Interviewer: The target is a DUF982 domain-containing protein from Mesorhizobium.

Target sequence: MSQKHRDLDYLIQHYIECRRGKPWPLSVSAAVVAIRTVFRGCLASDYELATLIARAAVSRGQIVDFDLNEPAQAA

Starting nanobody: QVQLVESGGGSVQAGGSLRLSCAASGSSISNYAMAWFRQAPGKGREGVAVIGSGTYYRDAVKGRFTISQDNAKNTLYLQMNSLKPEDTAMYYCAALDKKYYGGGLPPEGVFDYWGQGTQVTVSS

Co-folded model of the target and the binder:
Amino acid sequence: MSQKHRDLDYLIQHYIECRRGKPWPLSVSAAVVAIRTVFRGCLASDYELATLIARAAVSRGQIVDFDLNEPAQAA
Amino acid sequence: QVQLVESGGGSVQAGGSLRLSCAASGSSISNYAMAWFRQAPGKGREGVAVIGSGTYYRDAVKGRFTISQDNAKNTLYLQMNSLKPEDTAMYYCAALDKKYYGGGLPPEGVFDYWGQGTQVTVSS
């Protein structure tokens, strides 16, 4: 569990670092596809992944296209 | 940096209208992508509308709700028409620095600034 969480966090951070300096906004939908291609055992929903990717990208000062529309989760 | 205070909530019959306001201070709302979120009892907080370079709406409110802002008054608005009982929720305004915003409806976790909320109750 915690090893898989560290692996997911590493992949997200790496994806964001590789896109640093690009002239176009980071597409959340494209990032979700890219992460799932490498991390095939990921149980998080697309919305959960999108949130993790978006927060990481914003925290690193990137412009983000929030192009993955989903309703808020029920409690 | 920016402080947000919502107002305009209340109780209304189904089919009615309300206009919510979010007064900002400490910084100009023109520096932010501004959004409305809502949270019904026992549910998660969900995005309703965003105004930045354009406007975006959750599907359930499209055609009924209108987000707008008045930069001179430093105030964000949500005009809510044709209200339904399903719209009953606490409504929050939120702000994200425009330099991070490239479009769409951002999830709640990326917004840095939040108001305290205003209650909207729609009875059938």

All structures and binding effects here are predicted from modelled interfaces, not measured.

The first step is Tyr100Glu in the binder's CDR3, numbering sequentially along each chain. What does the tyrosine touch, and what happens?

Designer: It rests against target Val58 and Gly61 and shares a backbone hydrogen bond with Val64. With glutamate, computed binding goes down. Those contacts persist, but binder Pro107 loses target Tyr47. A charge probably suits this nonpolar patch poorly.

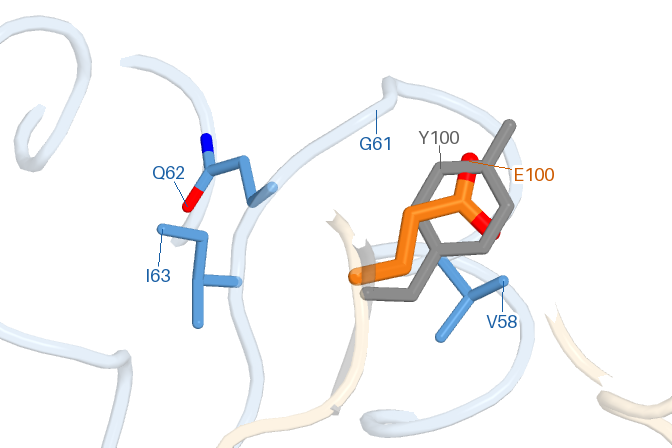
Tyr100Glu, with the old side chain gray, the new one orange, and target Val58, Gly61, Gln62 and Ile63 blue. These views use one predicted model apiece and draw its polar contacts as dashes; a bond that most other predictions lack is treated as absent in the text.

Interviewer: What about Pro107Ala? That CDR3 proline sits against target Tyr47, Thr51 and Phe66.

Designer: The modelled interface deteriorates sharply, and no reliable pose emerges. The ring may both fill that surface and hold the loop in shape.

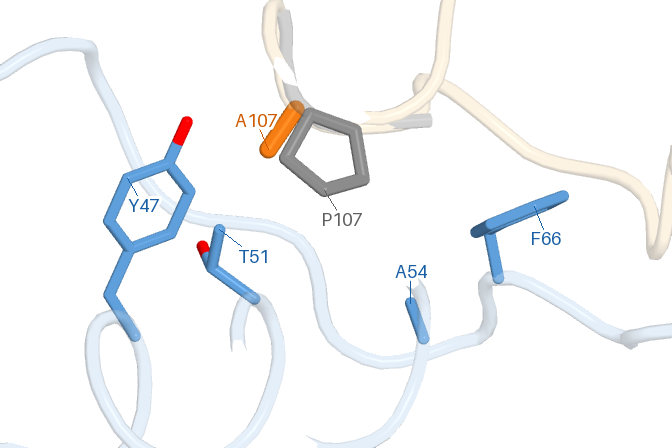
Pro107Ala beside target Tyr47, Thr51, Ala54 and Phe66.

Interviewer: And Tyr100Asp, back beside target Val58 and Gly61?

Designer: Computed binding goes down. The placement is uncertain, but both acids now fall short, suggesting that the broad aromatic surface matters.

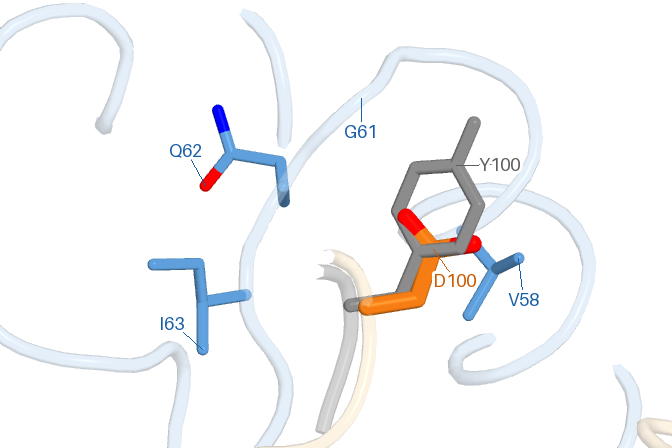
Tyr100Asp near target Val58, Gly61, Gln62 and Ile63.

Interviewer: Val110Asp changes a CDR3 residue touching target Ala54 and Phe66. What follows?

Designer: Computed binding goes down steeply, with no dependable pose. Burying a carboxylate against those nonpolar residues would probably strip its water without supplying a partner.

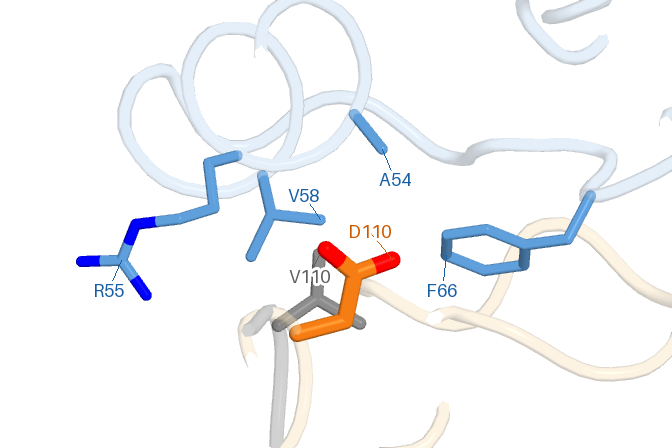
Val110Asp with target Ala54, Arg55, Val58 and Phe66.

Interviewer: How does Leu96Ile fare, where CDR3 leans on target Phe66?

Designer: Computed binding is about level, so the starting design remains the incumbent. Isoleucine only grazes target Val58, and binder Val110 loses target Ala54. The leucine's contact with Phe66 seems dispensable.

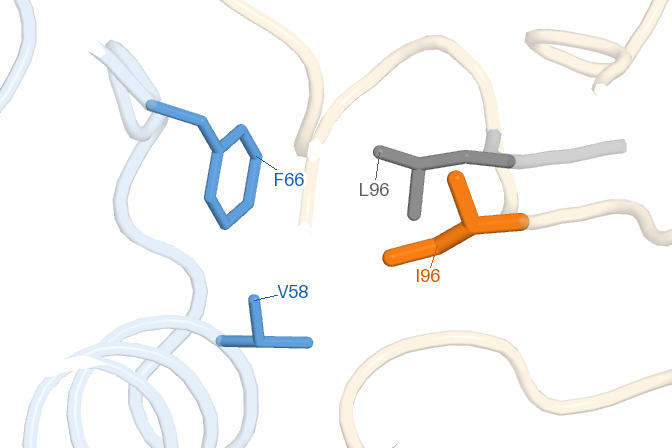
Leu96Ile near target Val58 and Phe66.

Interviewer: What does Pro107Gly do, at the proline facing target Tyr47, Thr51 and Phe66?

Designer: The modelled interface deteriorates greatly, and the binder cannot be placed with confidence. Like alanine, glycine presumably gives up both packing and rigidity.

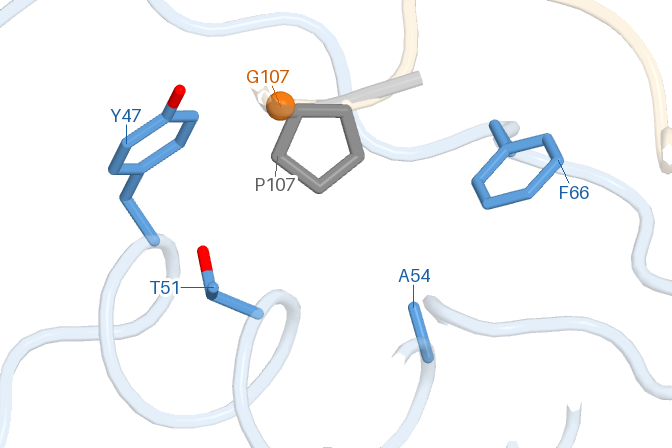
Pro107Gly beside target Tyr47, Thr51, Ala54 and Phe66.

Interviewer: Gly104 in CDR3 just brushes target Asp65 and Phe66. What comes of Gly104Gln?

Designer: Computed binding goes down, although glutamine lies against target Phe66 and Asp67. The contacts don't explain that; perhaps the loop needs a backbone shape that glycine adopts most easily.

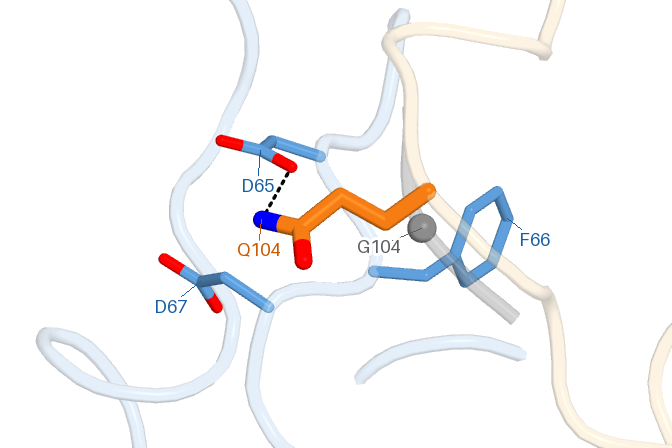
Gly104Gln with target Asp65, Phe66 and Asp67.

Interviewer: And Gly109Leu, at a CDR3 glycine that skims target Arg55?

Designer: Computed binding goes up, and this becomes the incumbent. Leucine meets target Thr51, while its backbone hydrogen-bonds to Arg55. It appears to fit unused space along the target's helix.

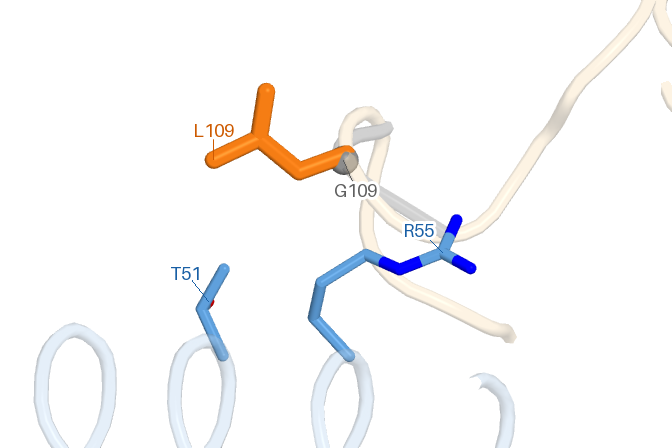
Gly109Leu beside target Thr51 and Arg55.

Interviewer: With Leu109 carried forward, the next substitution is Pro106Asp. This CDR3 proline contacts target Phe66.

Designer: The modelled interface deteriorates severely, leaving no trustworthy pose. A charge likely makes a poor neighbour for the aromatic ring, and the loop also loses a restraint.

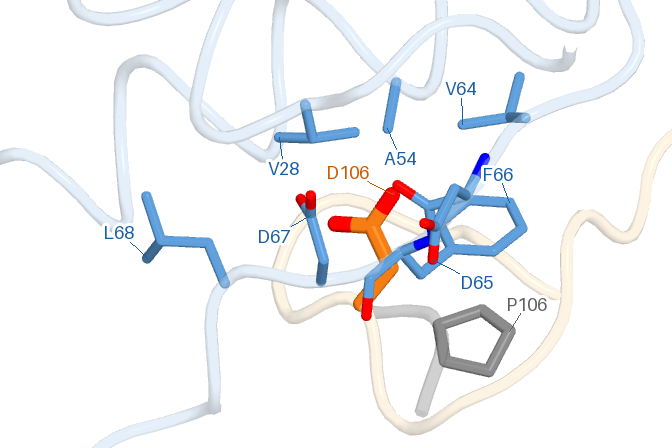
Pro106Asp among target residues including Val64, Asp65, Phe66 and Asp67.

Interviewer: In the binder's CDR2, Arg58 forms a salt bridge with target Glu70. What does Arg58Trp do?

Designer: Computed binding hardly moves, and the incumbent stays. Tryptophan finds no lasting contact, so the bridge may contribute little, as is common for ion pairs exposed to water.

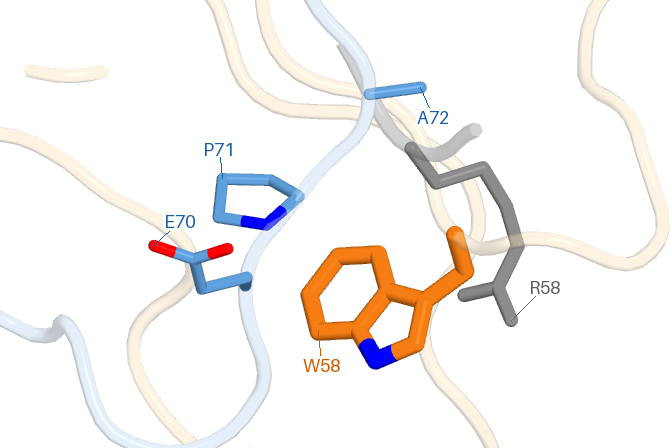
Arg58Trp near target Glu70, Pro71 and Ala72.

Interviewer: What about Gly104Phe, at the glycine lightly touching target Asp65 and Phe66?

Designer: Computed binding goes down a long way, and the pose is unresolved. A bulky ring may crowd the loop or disturb a shape that depends on glycine.

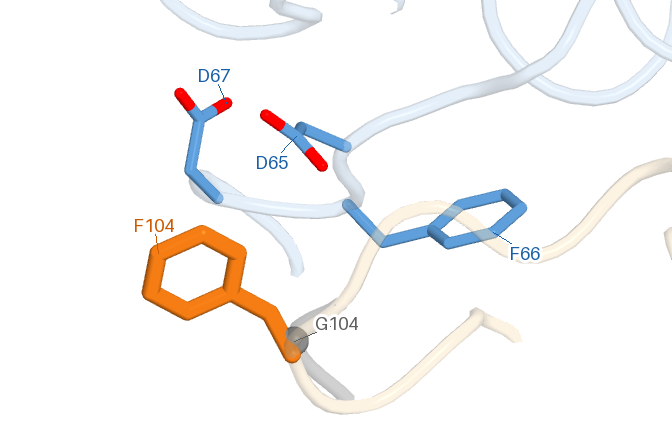
Gly104Phe with target Asp65, Phe66 and Asp67.

Interviewer: In the incumbent, Pro107 touches target Tyr47, Thr51, Ala54 and Phe66. How does Pro107Thr compare?

Designer: The modelled interface deteriorates. Threonine keeps only Thr51, though binder Val110 gains target Val58. All three replacements point to the proline ring being a particularly good fit.

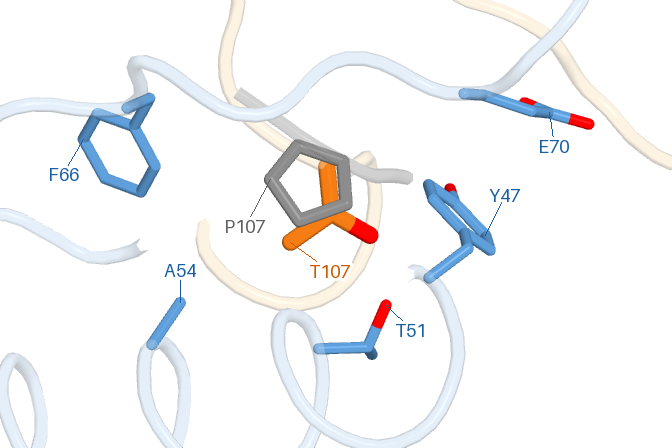
Pro107Thr beside target Tyr47, Thr51, Ala54, Phe66 and Glu70.

Interviewer: Tyr101Met replaces another CDR3 neighbour of target Phe66. What is the result?

Designer: Computed binding goes down. Methionine still reaches Phe66, binder Gly103 gains a hydrogen bond to target Asp65, and binder Val110 picks up target Arg55 and Val58. However, binder Leu105 loses its backbone bond with Phe66, and Pro107 loses target Tyr47. The tyrosine may help organise the whole loop.

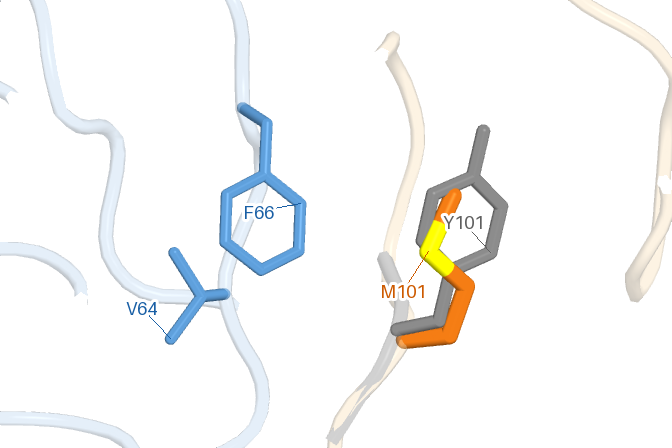
Tyr101Met near target Val64 and Phe66.

Interviewer: And Leu109Phe, where leucine meets target Thr51 and bonds through its backbone to Arg55?

Designer: The modelled interface deteriorates sharply. Phenylalanine contacts target Tyr47, Thr51 and Ala54, but binder Pro107 loses Tyr47 and binder Val110 loses Ala54. The larger ring seems to displace its neighbours from a space that accommodates leucine.

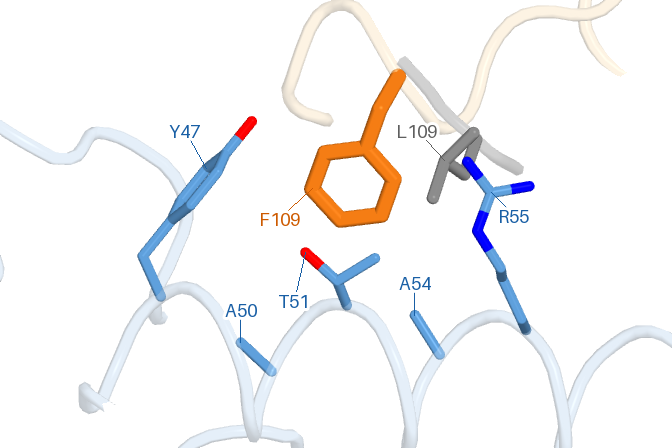
Leu109Phe with target Tyr47, Ala50, Thr51, Ala54 and Arg55.

Interviewer: Gly104Lys returns to the glycine grazing target Asp65 and Phe66. How does it fare?

Designer: Computed binding goes down. Lysine forms a salt bridge with Asp65 and rests on target Phe66 and Asp67, yet binder Leu105 loses its backbone bond with Phe66. Given three unfavorable replacements, backbone geometry probably outweighs added contacts here.

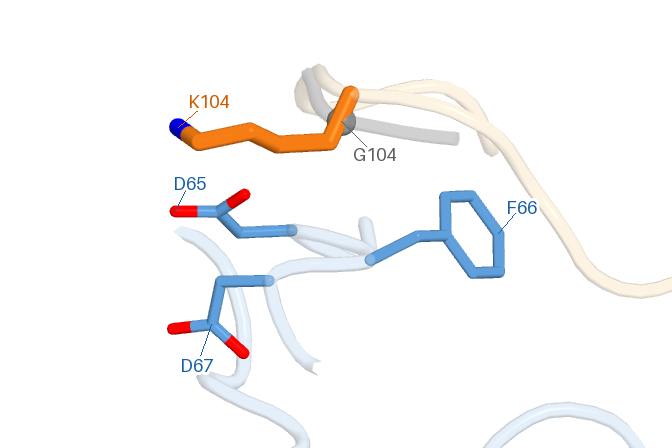
Gly104Lys with target Asp65, Phe66 and Asp67.

Interviewer: What of Leu105Phe, at the CDR3 residue making that backbone bond to target Phe66?

Designer: The modelled interface improves, so Phe105 joins Leu109 in the incumbent. The bond survives, and the ring reaches target Pro71. Aromatic rings often stack well on proline, which may explain the gain.

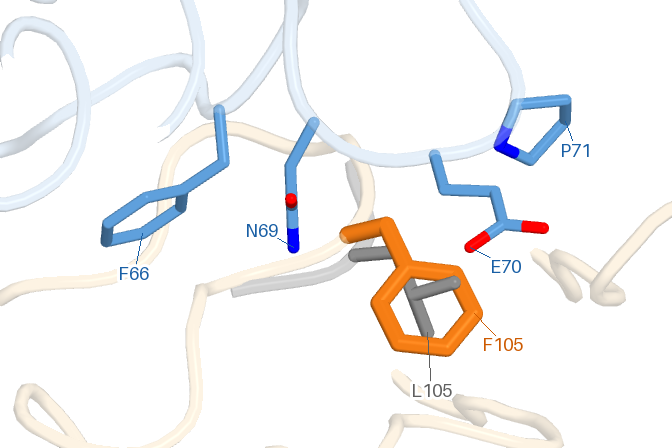
Leu105Phe beside target Phe66, Asn69, Glu70 and Pro71.

Interviewer: Lys98 in CDR3 has no consistent contact with the target. What happens with Lys98Arg?

Designer: Computed binding is essentially unchanged, and lysine stays. Arginine finds no stable partner either, although binder Tyr56 now touches target Ala72. Exchanging like charges at an unengaged position probably matters little.

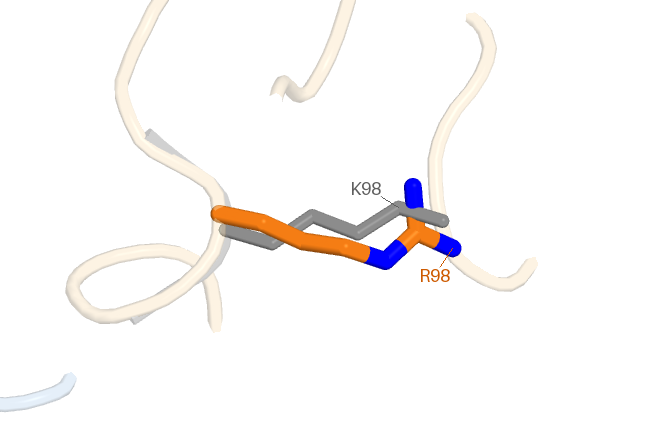
Lys98Arg, with no target residue near enough to draw.

Interviewer: And Tyr101His, at the tyrosine lying against target Phe66?

Designer: Computed binding goes down. Histidine keeps that contact, so the contacts alone offer no explanation. Like methionine, it may be too small to stand in for tyrosine.

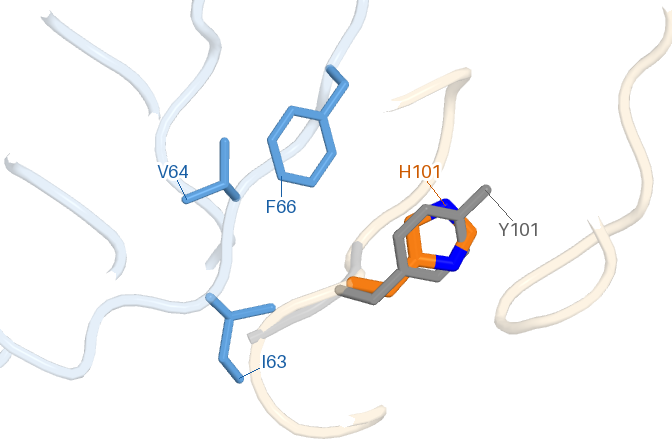
Tyr101His near target Ile63, Val64 and Phe66.

Interviewer: Glu108Lys reverses a CDR3 charge that only skims target Tyr47. What does that do?

Designer: Computed binding goes up, and the substitution is kept. Lysine has no persistent target contact, while the backbone of binder Gly47, in the framework, gains a hydrogen bond to target Glu70. The effect looks indirect, possibly reflecting less repulsion from the target's acidic loop.

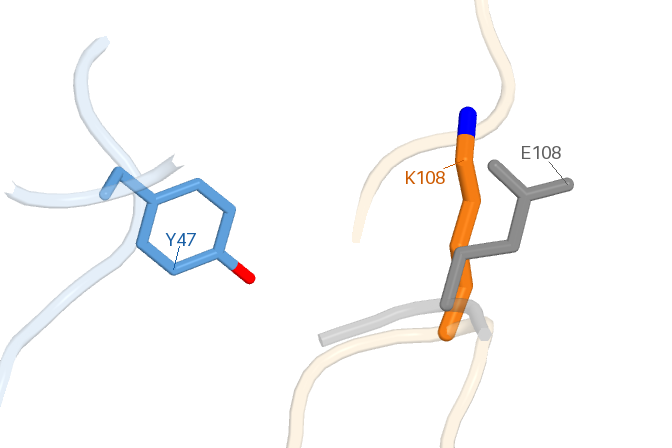
Glu108Lys near target Tyr47.

Interviewer: Which design comes out best overall?

Designer: The one combining Gly109Leu, Leu105Phe and Glu108Lys. Its computed binding is far above the starting design's, and its interface is predicted with confidence.

Final sequence: QVQLVESGGGSVQAGGSLRLSCAASGSSISNYAMAWFRQAPGKGREGVAVIGSGTYYRDAVKGRFTISQDNAKNTLYLQMNSLKPEDTAMYYCAALDKKYYGGGFPPKLVFDYWGQGTQVTVSS

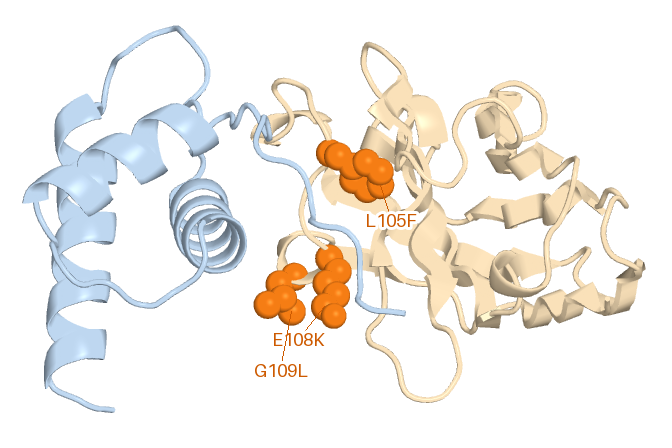
The final complex, with the target pale blue, the binder pale orange, and the side chains from Leu105Phe, Glu108Lys and Gly109Leu as orange spheres.

Interviewer: So what does this target want from a binder?

Designer: The predictions favor a CDR3 that surrounds target Phe66, here using Leu96, Tyr101, Pro106, Pro107 and Val110. Backbone hydrogen bonds secure that loop, joining binder Tyr100 and Gly102 to target Val64, and binder Gly103 and Phe105 to Phe66. Binder Pro107, Leu109 and Val110 together cover the target helix at Tyr47, Thr51, Ala54 and Arg55. Framework residues Lys43, Gly44, Glu46 and Gly47 add hydrogen bonds along target Glu70, Gln73 and Ala74.

For binder side chains, the predictions favor tyrosines at 100 and 101, glycine at 104, prolines at 106 and 107, and moderately sized nonpolar residues at 109 and 110. They also prefer lysine at 108 and phenylalanine at 105, although that ring's contact with target Pro71 does not persist in the final model. Binder positions 58, 96 and 98 each tolerate the one substitution tried.

They disfavor acids at 100, 106 and 110, smaller replacements at 101, added bulk at 104, losing the ring at 107, and phenylalanine at 109. Extra contacts are not expected to help binding when they disturb the loop's existing fit.